A nanobody against a Bacteroidales NusG-like protein

An arginine projects from a helix of the target, a NusG-like N-terminal domain-containing protein from Bacteroidales, offering a positive charge at its tip and a long stem to pack against. The rest of the site comprises another helix, a glutamate-bearing loop and several stretches of strand. All structures and binding outcomes described here come from computation, and none has been measured.

Target sequence: MADSEEKNQVSWYAMRDFTRPNAKLPAYKLLAQEGLEVFTPMKEQLKIKNGKRIRENVPVLHDLLFVHGLRDDIDPIVTKTQTLQYRYKKGIQRTPITIVEKEMQRFIHVVRTSDRPKYYLPGELTPDMYGNQVRIVGGPLDTFDGKLLKLRGSKKKYLIVELKGLLSVGVEVSPEYITIE

Starting nanobody: QVQLQESGGGLVQAGGSLRLSCAASGRTFSNYQMGWYRQAPGKEREFVATIFTDGETYYADSVKGRFTISRDNAKNTVYLQMNSLKPEDTAVYYCAASNIFSDFRLRYANDALYWGQGTQVTVSS

Predicted structure:
Amino acid sequence: MADSEEKNQVSWYAMRDFTRPNAKLPAYKLLAQEGLEVFTPMKEQLKIKNGKRIRENVPVLHDLLFVHGLRDDIDPIVTKTQTLQYRYKKGIQRTPITIVEKEMQRFIHVVRTSDRPKYYLPGELTPDMYGNQVRIVGGPLDTFDGKLLKLRGSKKKYLIVELKGLLSVGVEVSPEYITIE
Amino acid sequence: QVQLQESGGGLVQAGGSLRLSCAASGRTFSNYQMGWYRQAPGKEREFVATIFTDGETYYADSVKGRFTISRDNAKNTVYLQMNSLKPEDTAVYYCAASNIFSDFRLRYANDALYWGQGTQVTVSS
């Protein structure tokens, strides 16, 4: 009954890609070809092709991506694709990690509106790297909350926004919008 | 697969308006962010506007305040309302789509997965 309900609900799922970094069909492309919404952090890369400088977006992370859809649409692809798996909750057998719709949209908003977002995997941010807990009041990130990144000697303030246990992004915020909690 | 077909181009006097349409065929149109690009003779294709699946929009600085992108998921159609047209807006306009989402996905032409054939817009002085 809970399994049936989950398969009938559109959700964001965290996924793992086991293909080689240079694979022609990495998971984000595969899932996009199947018509699903896909999010993966991208960076701009300059390449020289045929003597021309071109700019193209490439994934920052090869093995982490997010797909938005129904289990009924995603499960057949996972079943036939040995290099694609759901990421599962710790301690809960066979329960895919989902991201609440609003939380994912807020994370994507931060990424869309930030000039130079910096991504962090679990373990790359240790507890001693965090500063004050803050709330943003005003500006493009109004209503966001999180911890500041502790930086010595820098005037710039960076807010850490998290998809808990999966991915964090650090973005610059103007001090005028910061309220310490 | 998604197929895209633009319409609504033509000749218009400076200061005038045009509305471009892009009809998409295929299931799950609502999963795609949609965009408009343009290419003037002798220039590289450039970003004009993007509309995401949640309705958020982005515009090139050169068209902000004059152009409006919108979508109608029931009709599988994206629109570009172009007001206060200038001779420098003269170009072939292309509809584009992608269902891979990142910080500036459709802002770069190389990130679009699907393209229309283009529609000519000519703005006379």
């Amino acid at each position: 009954m809970a399994d049936s309900e989950e398969k009938n609900q559109v959700s964001w799922y965290a996924m793992r890609d086991f293909t080689r970094p240079n694979a022609k069909l990495p998971a984000y492309k595969l899932l996009a070809q199947e018509g699903l919404e896909v999010f993966t952090p991208m960076k701009e890369q300059l390449k020289i092709k045929n003597g021309k400088r071109i700019r193209e977006n490439v994934p920052v992370l090869h093995d982490l991506l997010f797909v938005h859809g129904l289990r009924d649409d995603i499960d057949p692809i996972v079943t036939k694709t040995q290099t694609l798996q759901y990421r599962y909750k710790k301690g809960i057998q066979r329960t895919p990690i989902t991201i609440v719709e609003k939380e994912m949209q807020r994370f994507i908003h931060v990424v869309r509106t930030s000039d130079r977002p910096k991504y962090y995997l679990p373990g790359e941010l240790t507890p001693d790297m965090y500063g004050n807990q803050v709330r943003i009041v005003g500006g493009p990130l109004d209503t966001f909350d999180g911890k500041l990144l502790k930086l010595r000697g820098s005037k710039k303030k960076y807010l850490i926004v998290e998809l808990k246990g999966l991915l964090s992004v650090g973005v610059e915020v103007s001090p005028e919008y910061i309220t310490i909690e | 697969q998604v197929q895209l077909q633009e319409s609504g181009g033509g000749l218009v006097q400076a200061g005038g308006s045009l509305r471009l349409s892009c009809a998409a065929s295929g299931r799950t149109f609502s999963n795609y962010q949609m965009g408009w690009y343009r290419q003037a003779p002798g220039k590289e294709r450039e970003f004009v506007a993007t509309i995401f699946t949640d309705g958020e929009t982005y515009y090139a600085d050169s068209v902000k305040g004059r152009f409006t992108i919108s979508r109608d998921n029931a009709k599988n159609t994206v629109y570009l309302q172009m007001n206060s047209l200038k001779p420098e807006d003269t170009a072939v306009y292309y509809c584009a789509a992608s269902n891979i989402f990142s910080d500036f996905r459709l802002r770069y032409a190389n990130d679009a997965l699907y393209w229309g054939q283009g529609t000519q817009v000519t703005v006379s002085s």

Residues are numbered sequentially along each chain, not by an antibody scheme. Target residues are always identified as such, and all others belong to the binder. The starting design, which serves as the first lead, lays CDR3 along the target's loop, pairing backbone to backbone with target Val38, while CDR2 gathers around target Arg112.

The first variant is Asp54→Ser + Asn99→Arg + Phe104→Asn. Asp54 in CDR2 forms a salt bridge with target Arg112. In CDR3, Asn99 hydrogen-bonds to the backbone of target Ala32, Leu36 and Val38, and Phe104 grazes target Asn57. The combination is predicted to be severely damaging. No reliable complex emerges, so the cause is uncertain, although arginine may be too long to reproduce asparagine's close fit against the backbone.

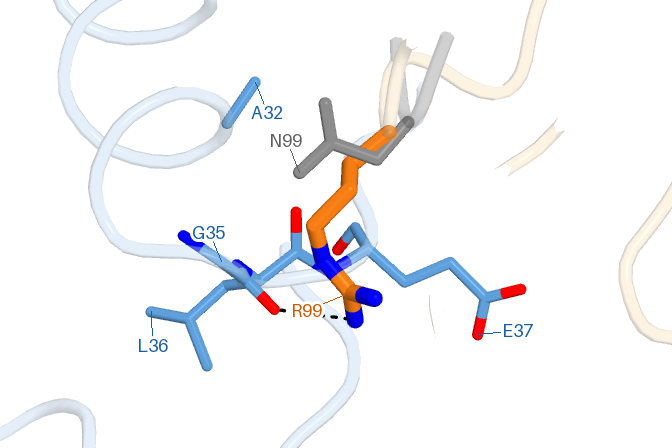
Asn99→Arg beside target Ala32, Gly35, Leu36 and Glu37, with the old side chain gray, the new one orange and target residues blue. Dashes in these pictures mark polar contacts in a single prediction; the description keeps to bonds found in a majority of the models.

Next comes Phe52→Arg + Phe101→Leu + Leu113→Val. Phe52 in CDR2 rests on target Arg112, while in CDR3 Phe101 lies against target Glu37 and Phe39 and Leu113 just reaches target Ala32. The modelled interaction gets stronger, and this variant becomes the current lead. Leu101 keeps the backbone bond to target Val38 and contacts target Trp12 and Glu37, Val113 settles against target Ala32 and Gln33, and Tyr114 bonds to their backbone. Arg52 lies along target Arg112 despite their like charges. Better seating of CDR3 may outweigh the polar contacts lost by Asn31, Thr53 and Glu56, but no single substitution can be credited.

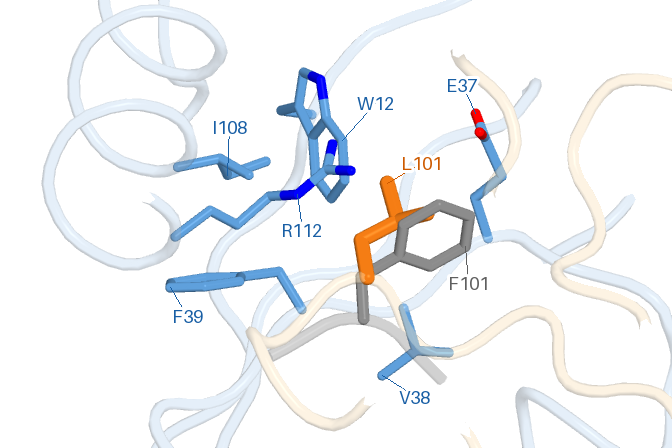
Phe101→Leu among target Trp12, Glu37, Val38, Phe39, Ile108 and Arg112.

Ile100→Met + Phe104→Ile + Asp111→Pro alters CDR3, where Ile100 sits against target Tyr28 and Ala32, Phe104 covers target Met42 and Asn57, and Asp111 hydrogen-bonds to that same asparagine. The modelled interaction becomes far weaker, and the binder cannot be placed with confidence. Proline cannot make aspartate's hydrogen bond and may distort the loop, while methionine may fit the helix poorly.

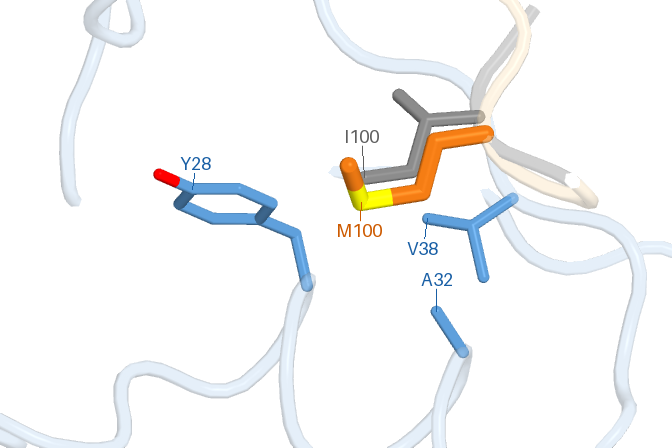
Ile100→Met near target Tyr28, Ala32 and Val38.

Asp103→Ser shortens a CDR3 side chain that leans on target Arg112. It is predicted to be tolerated, with no clear gain, and is not kept. Serine only brushes target Met42 and Arg112, suggesting that the aspartate's charge contributes little here.

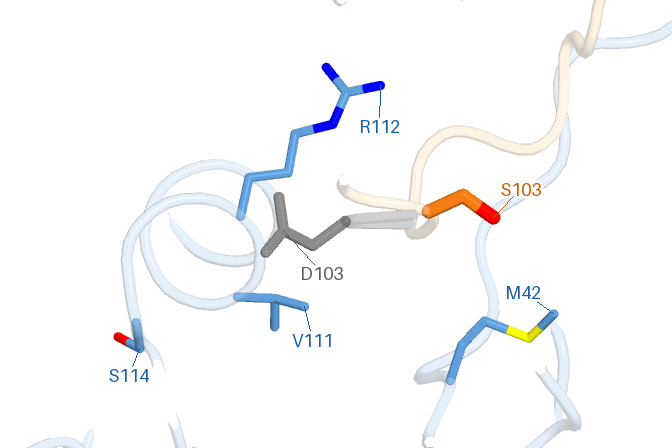
Asp103→Ser with target Met42, Val111, Arg112 and Ser114.

In Ile100→Met + Asp103→Met + Asn110→Trp, the isoleucine contacts target Tyr28 and Ala32, the aspartate contacts target Arg112, and the asparagine, also in CDR3, hydrogen-bonds to target Glu56. This variant is predicted to be highly damaging and yields no dependable pose. Met100 is common to this loss and an earlier one, which casts suspicion on it, but the bulky tryptophan could also be responsible.

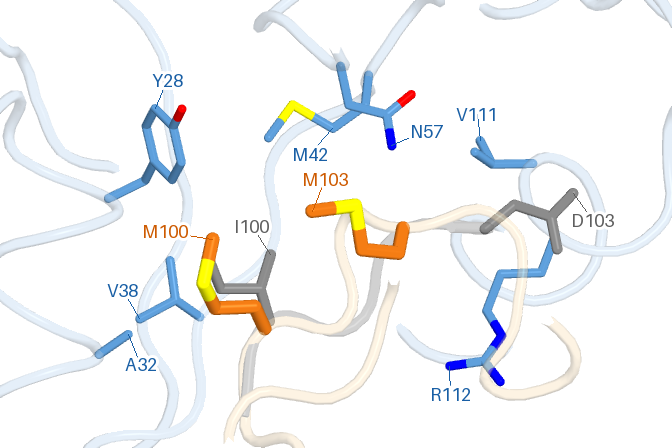
Ile100→Met and Asp103→Met amid target Tyr28, Ala32, Met42, Val111 and Arg112.

Gln33→Asp changes a CDR1 residue that has no persistent contact with the target. The substitution is predicted to be advantageous and joins the current lead. Asp33 forms a salt bridge with target Arg112, and Arg52 gains a hydrogen bond to that residue's backbone. The carboxylate probably also eases the repulsion between the neighbouring arginines.

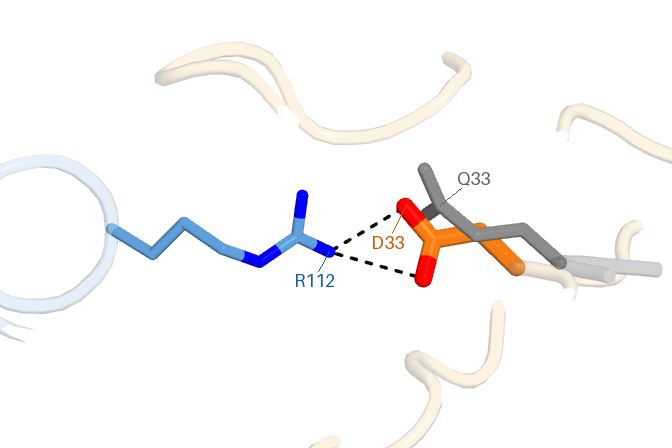
Gln33→Asp and target Arg112.

Arg105→Pro replaces a CDR3 residue in glancing contact with target Arg112. The modelled interaction is essentially unchanged, and the current lead stands. Proline skims target Asn57 and Phe104 reaches target Lys43, but Ser102 loses its bonds to the backbone of target Thr40 and Met42. The gains and losses may cancel.

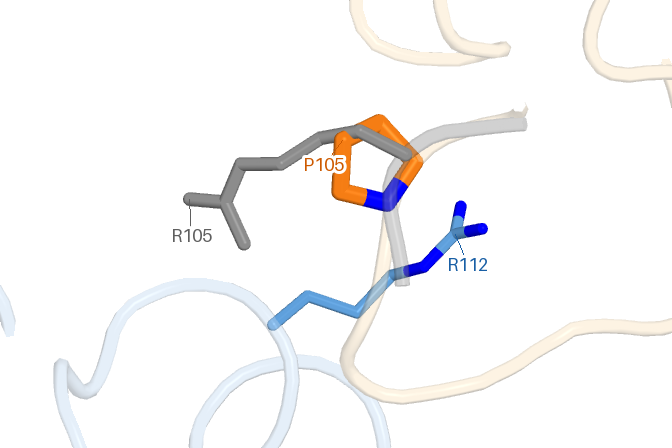
Arg105→Pro shown with target Arg112.

Asp33→Asn + Tyr108→Val + Tyr114→Arg spans CDR1 and CDR3. Asp33 pairs with target Arg112, and Tyr114 bonds to the backbone of target Ala32 and Gln33. Tyr108 hydrogen-bonds to target Glu44 while lying across target Arg55, Glu56 and Asn57. The result is a much weaker modelled interaction. Neutral Asn33 gives up the salt bridge, Val108 no longer reaches target Glu44, and Arg114 retains only the bond to target Gln33. Each loss plausibly contributes, as may the backbone bonds surrendered by Arg52 and Ser102.

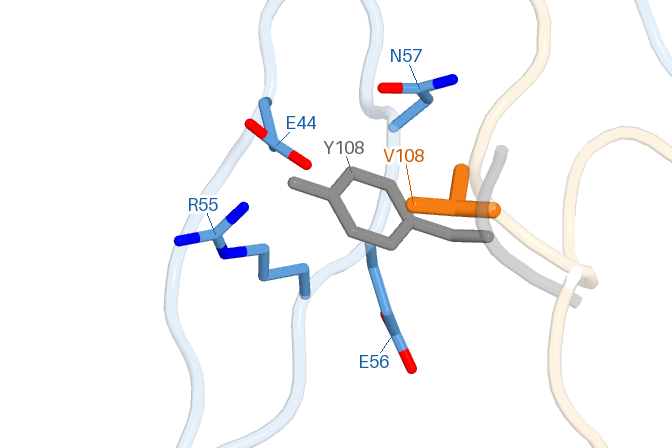
Tyr108→Val beside target Glu44, Arg55, Glu56 and Asn57.

Thr28→Ser + Asn31→Arg + Thr53→Arg falls in CDR1 and CDR2. Asn31 touches target Glu37, and neither threonine has a steady partner. The modelled interaction strengthens, and all three substitutions are carried forward. Arg31 and Arg53 both form salt bridges with target Glu37, while Ser28 makes no lasting contact. Long, positive side chains converging on the acid are the likely explanation, although their individual shares are unknown.

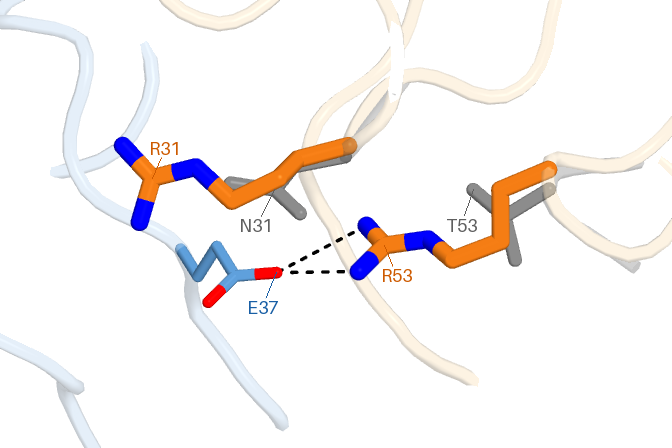
Asn31→Arg and Thr53→Arg with target Glu37.

Back in CDR3, Phe104→Ile + Arg105→Pro + Ala109→Pro replaces a ring resting on target Met42 and Asn57, an arginine now grazing target Asp115, and an alanine without a regular partner. The set is predicted to be tolerated but brings no advantage, so it is left behind. Ile104 keeps the ring's partners, Pro105 just reaches target Asn57 and Pro109 stays clear. Position 104 apparently need not be aromatic, which suggests that the earlier loss involving Ile104 arose from the accompanying substitutions.

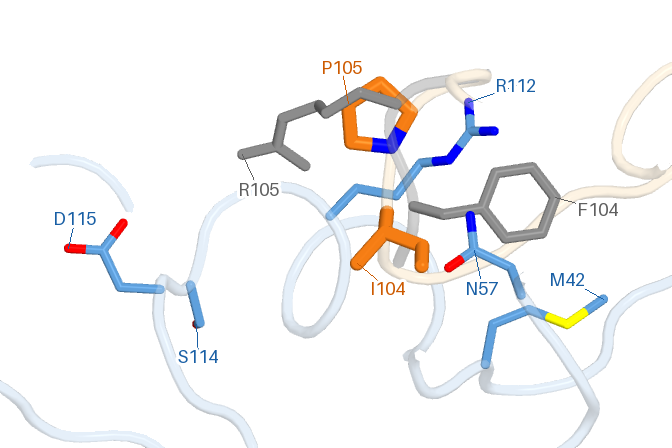
Phe104→Ile and Arg105→Pro near target Met42, Asn57, Arg112, Ser114 and Asp115.

Tyr32→Arg exchanges a CDR1 ring that scarcely meets target Gly35. It is predicted to be damaging. Arg32 makes the same faint contact, while Arg31 gains a salt bridge with target Glu101 and Arg53 a hydrogen bond to target Gln105. However, Arg53 also approaches the positive charge of target Arg112, and Gln1 leaves target Glu34. These mixed changes do not clearly explain the result.

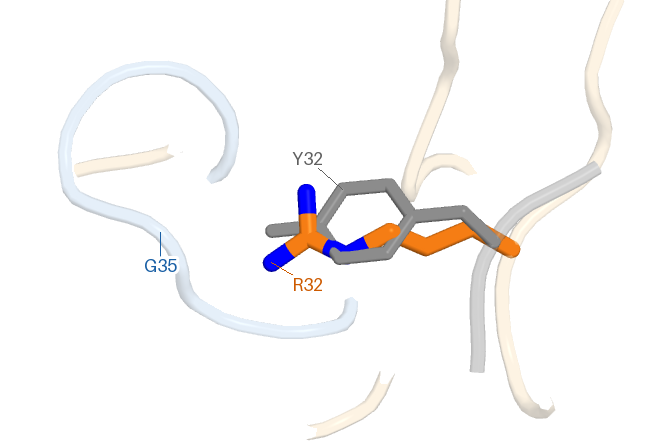
Tyr32→Arg next to target Gly35.

Ser102→Tyr enlarges a CDR3 residue that bonds to the backbone of target Thr40, contacts target Met42 and bonds through its own backbone to target Arg112. The modelled interaction gets weaker. Tyrosine keeps only the contact with target Met42, while Leu101 parts from target Ile108 and Arg52 loses its hydrogen bond. The ring is probably too large for a place where a small hydroxyl fits closely.

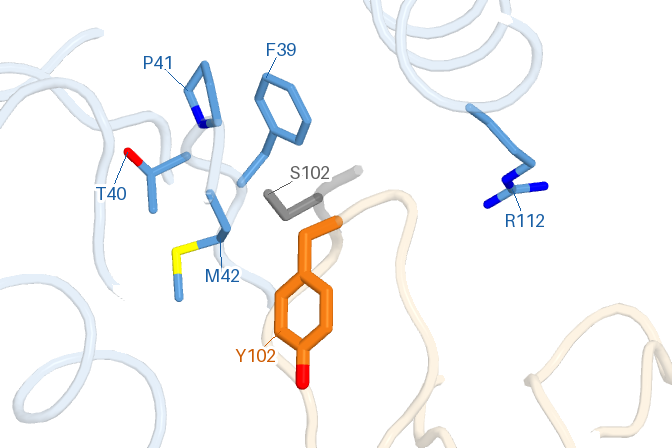
Ser102→Tyr among target Phe39, Thr40, Pro41, Met42 and Arg112.

Arg52→Thr removes the CDR2 side chain that lies along target Arg112 and bonds to its backbone. Predicted binding stays about level, and the current lead keeps its arginine. Threonine hardly reaches target Arg112, so relief from charge repulsion may repay the lost contacts.

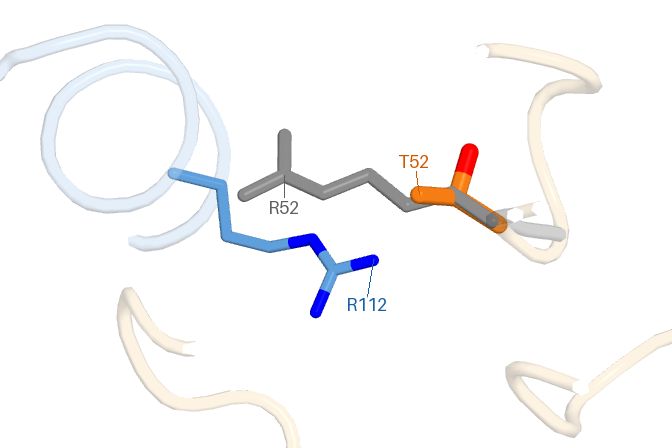
Arg52→Thr beside target Arg112.

Arg105→Glu + Tyr108→Pro + Asn110→Val lies within CDR3. Arg105 brushes target Asp115, Tyr108 spans target Glu44 and the strand from target Arg55 to Asn57, and Asn110 bonds to target Glu56 and the backbone of target Asn57. Severe damage is predicted. Neither Pro108 nor Val110 holds a steady contact, and Glu105 merely skims target Arg112 and Ser114. Since position 105 tolerates proline, losing the grip on the strands is the likelier cause.

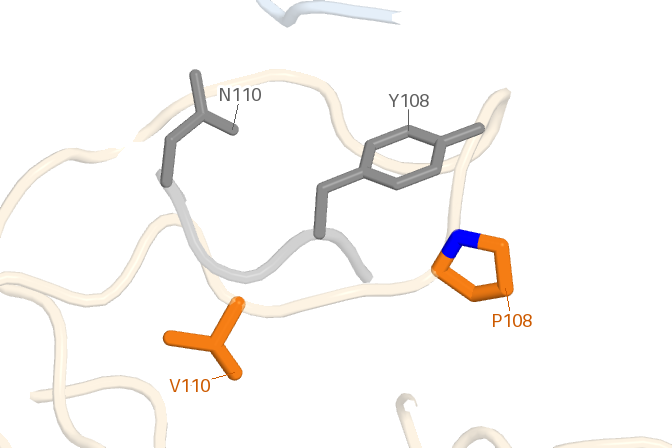
Tyr108→Pro and Asn110→Val, with the old binder superimposed on the new pose and no target residue near enough to draw.

Ile100→Arg puts a charge on the CDR3 position that sits against target Tyr28 and Ala32. The modelled interaction weakens sharply. Arginine touches the same residues, so the contacts alone give no explanation. Plausibly this nonpolar patch needs a compact, branched side chain, which would also fit the losses in both variants containing Met100.

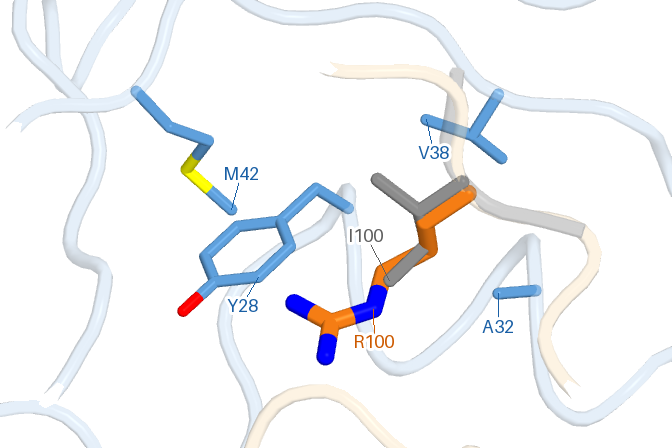
Ile100→Arg with target Tyr28, Ala32, Val38 and Met42.

In Arg53→Phe + Leu101→Gln + Phe104→Leu, the arginine pairs with target Glu37, the leucine nestles among target Trp12, Glu37 and Ile108, and the phenylalanine covers target Met42 and Asn57. The variant is predicted to be very damaging. Phe53 finds no stable partner, although Gln101 hydrogen-bonds to target Glu37 and Leu104 keeps the old contacts while adding target Lys43. The missing salt bridge and the loss of packing on target Trp12 are both reasonable suspects.

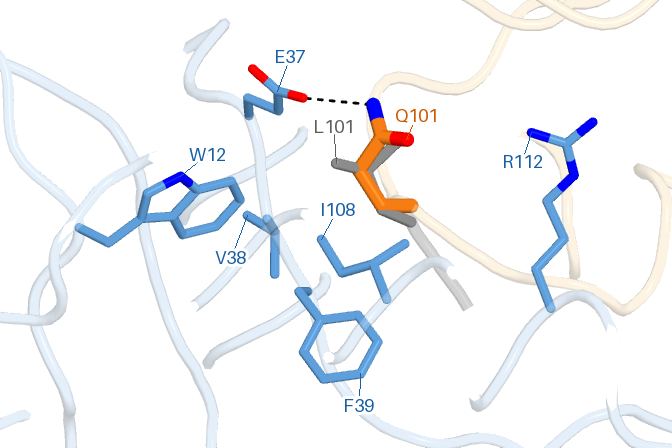
Leu101→Gln among target Trp12, Glu37, Val38, Phe39, Ile108 and Arg112.

The best design overall carries Thr28→Ser + Asn31→Arg + Gln33→Asp + Phe52→Arg + Thr53→Arg + Phe101→Leu + Leu113→Val. Its modelled interaction is far stronger than that of the starting design, and its interface is confidently predicted.

Final sequence: QVQLQESGGGLVQAGGSLRLSCAASGRSFSRYDMGWYRQAPGKEREFVATIRRDGETYYADSVKGRFTISRDNAKNTVYLQMNSLKPEDTAVYYCAASNILSDFRLRYANDAVYWGQGTQVTVSS

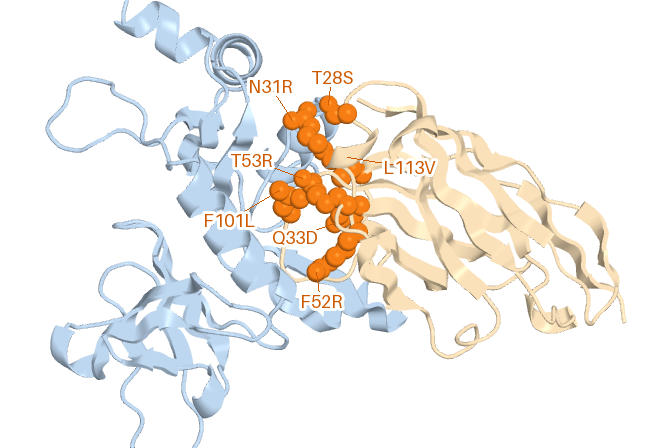
The whole final complex, with the target pale blue, the binder pale orange and side chains that differ from the start as orange spheres.

For this target, the predictions favor a CDR3 that pairs with the backbone of target Val38 and fits closely around it: asparagine at 99, compact hydrophobic side chains at 100 and 101, and a small hydrogen-bonding residue at 102. They favor keeping Tyr108, Asn110 and Asp111 on the target's strands and Val113 and Tyr114 against its helix, although these positions, like 99 and 101, are tested only in combinations. CDR1 and CDR2 do best with complementary charges, namely an acid at 33 for target Arg112 and arginines at 31 and 53 for target Glu37. Positions 52, 103, 104, 105 and 109 allow some latitude. The changes to avoid are arginine at 32 or 100, a bulky ring at 102, and combinations that strip away the salt bridges or the contacts with the strands.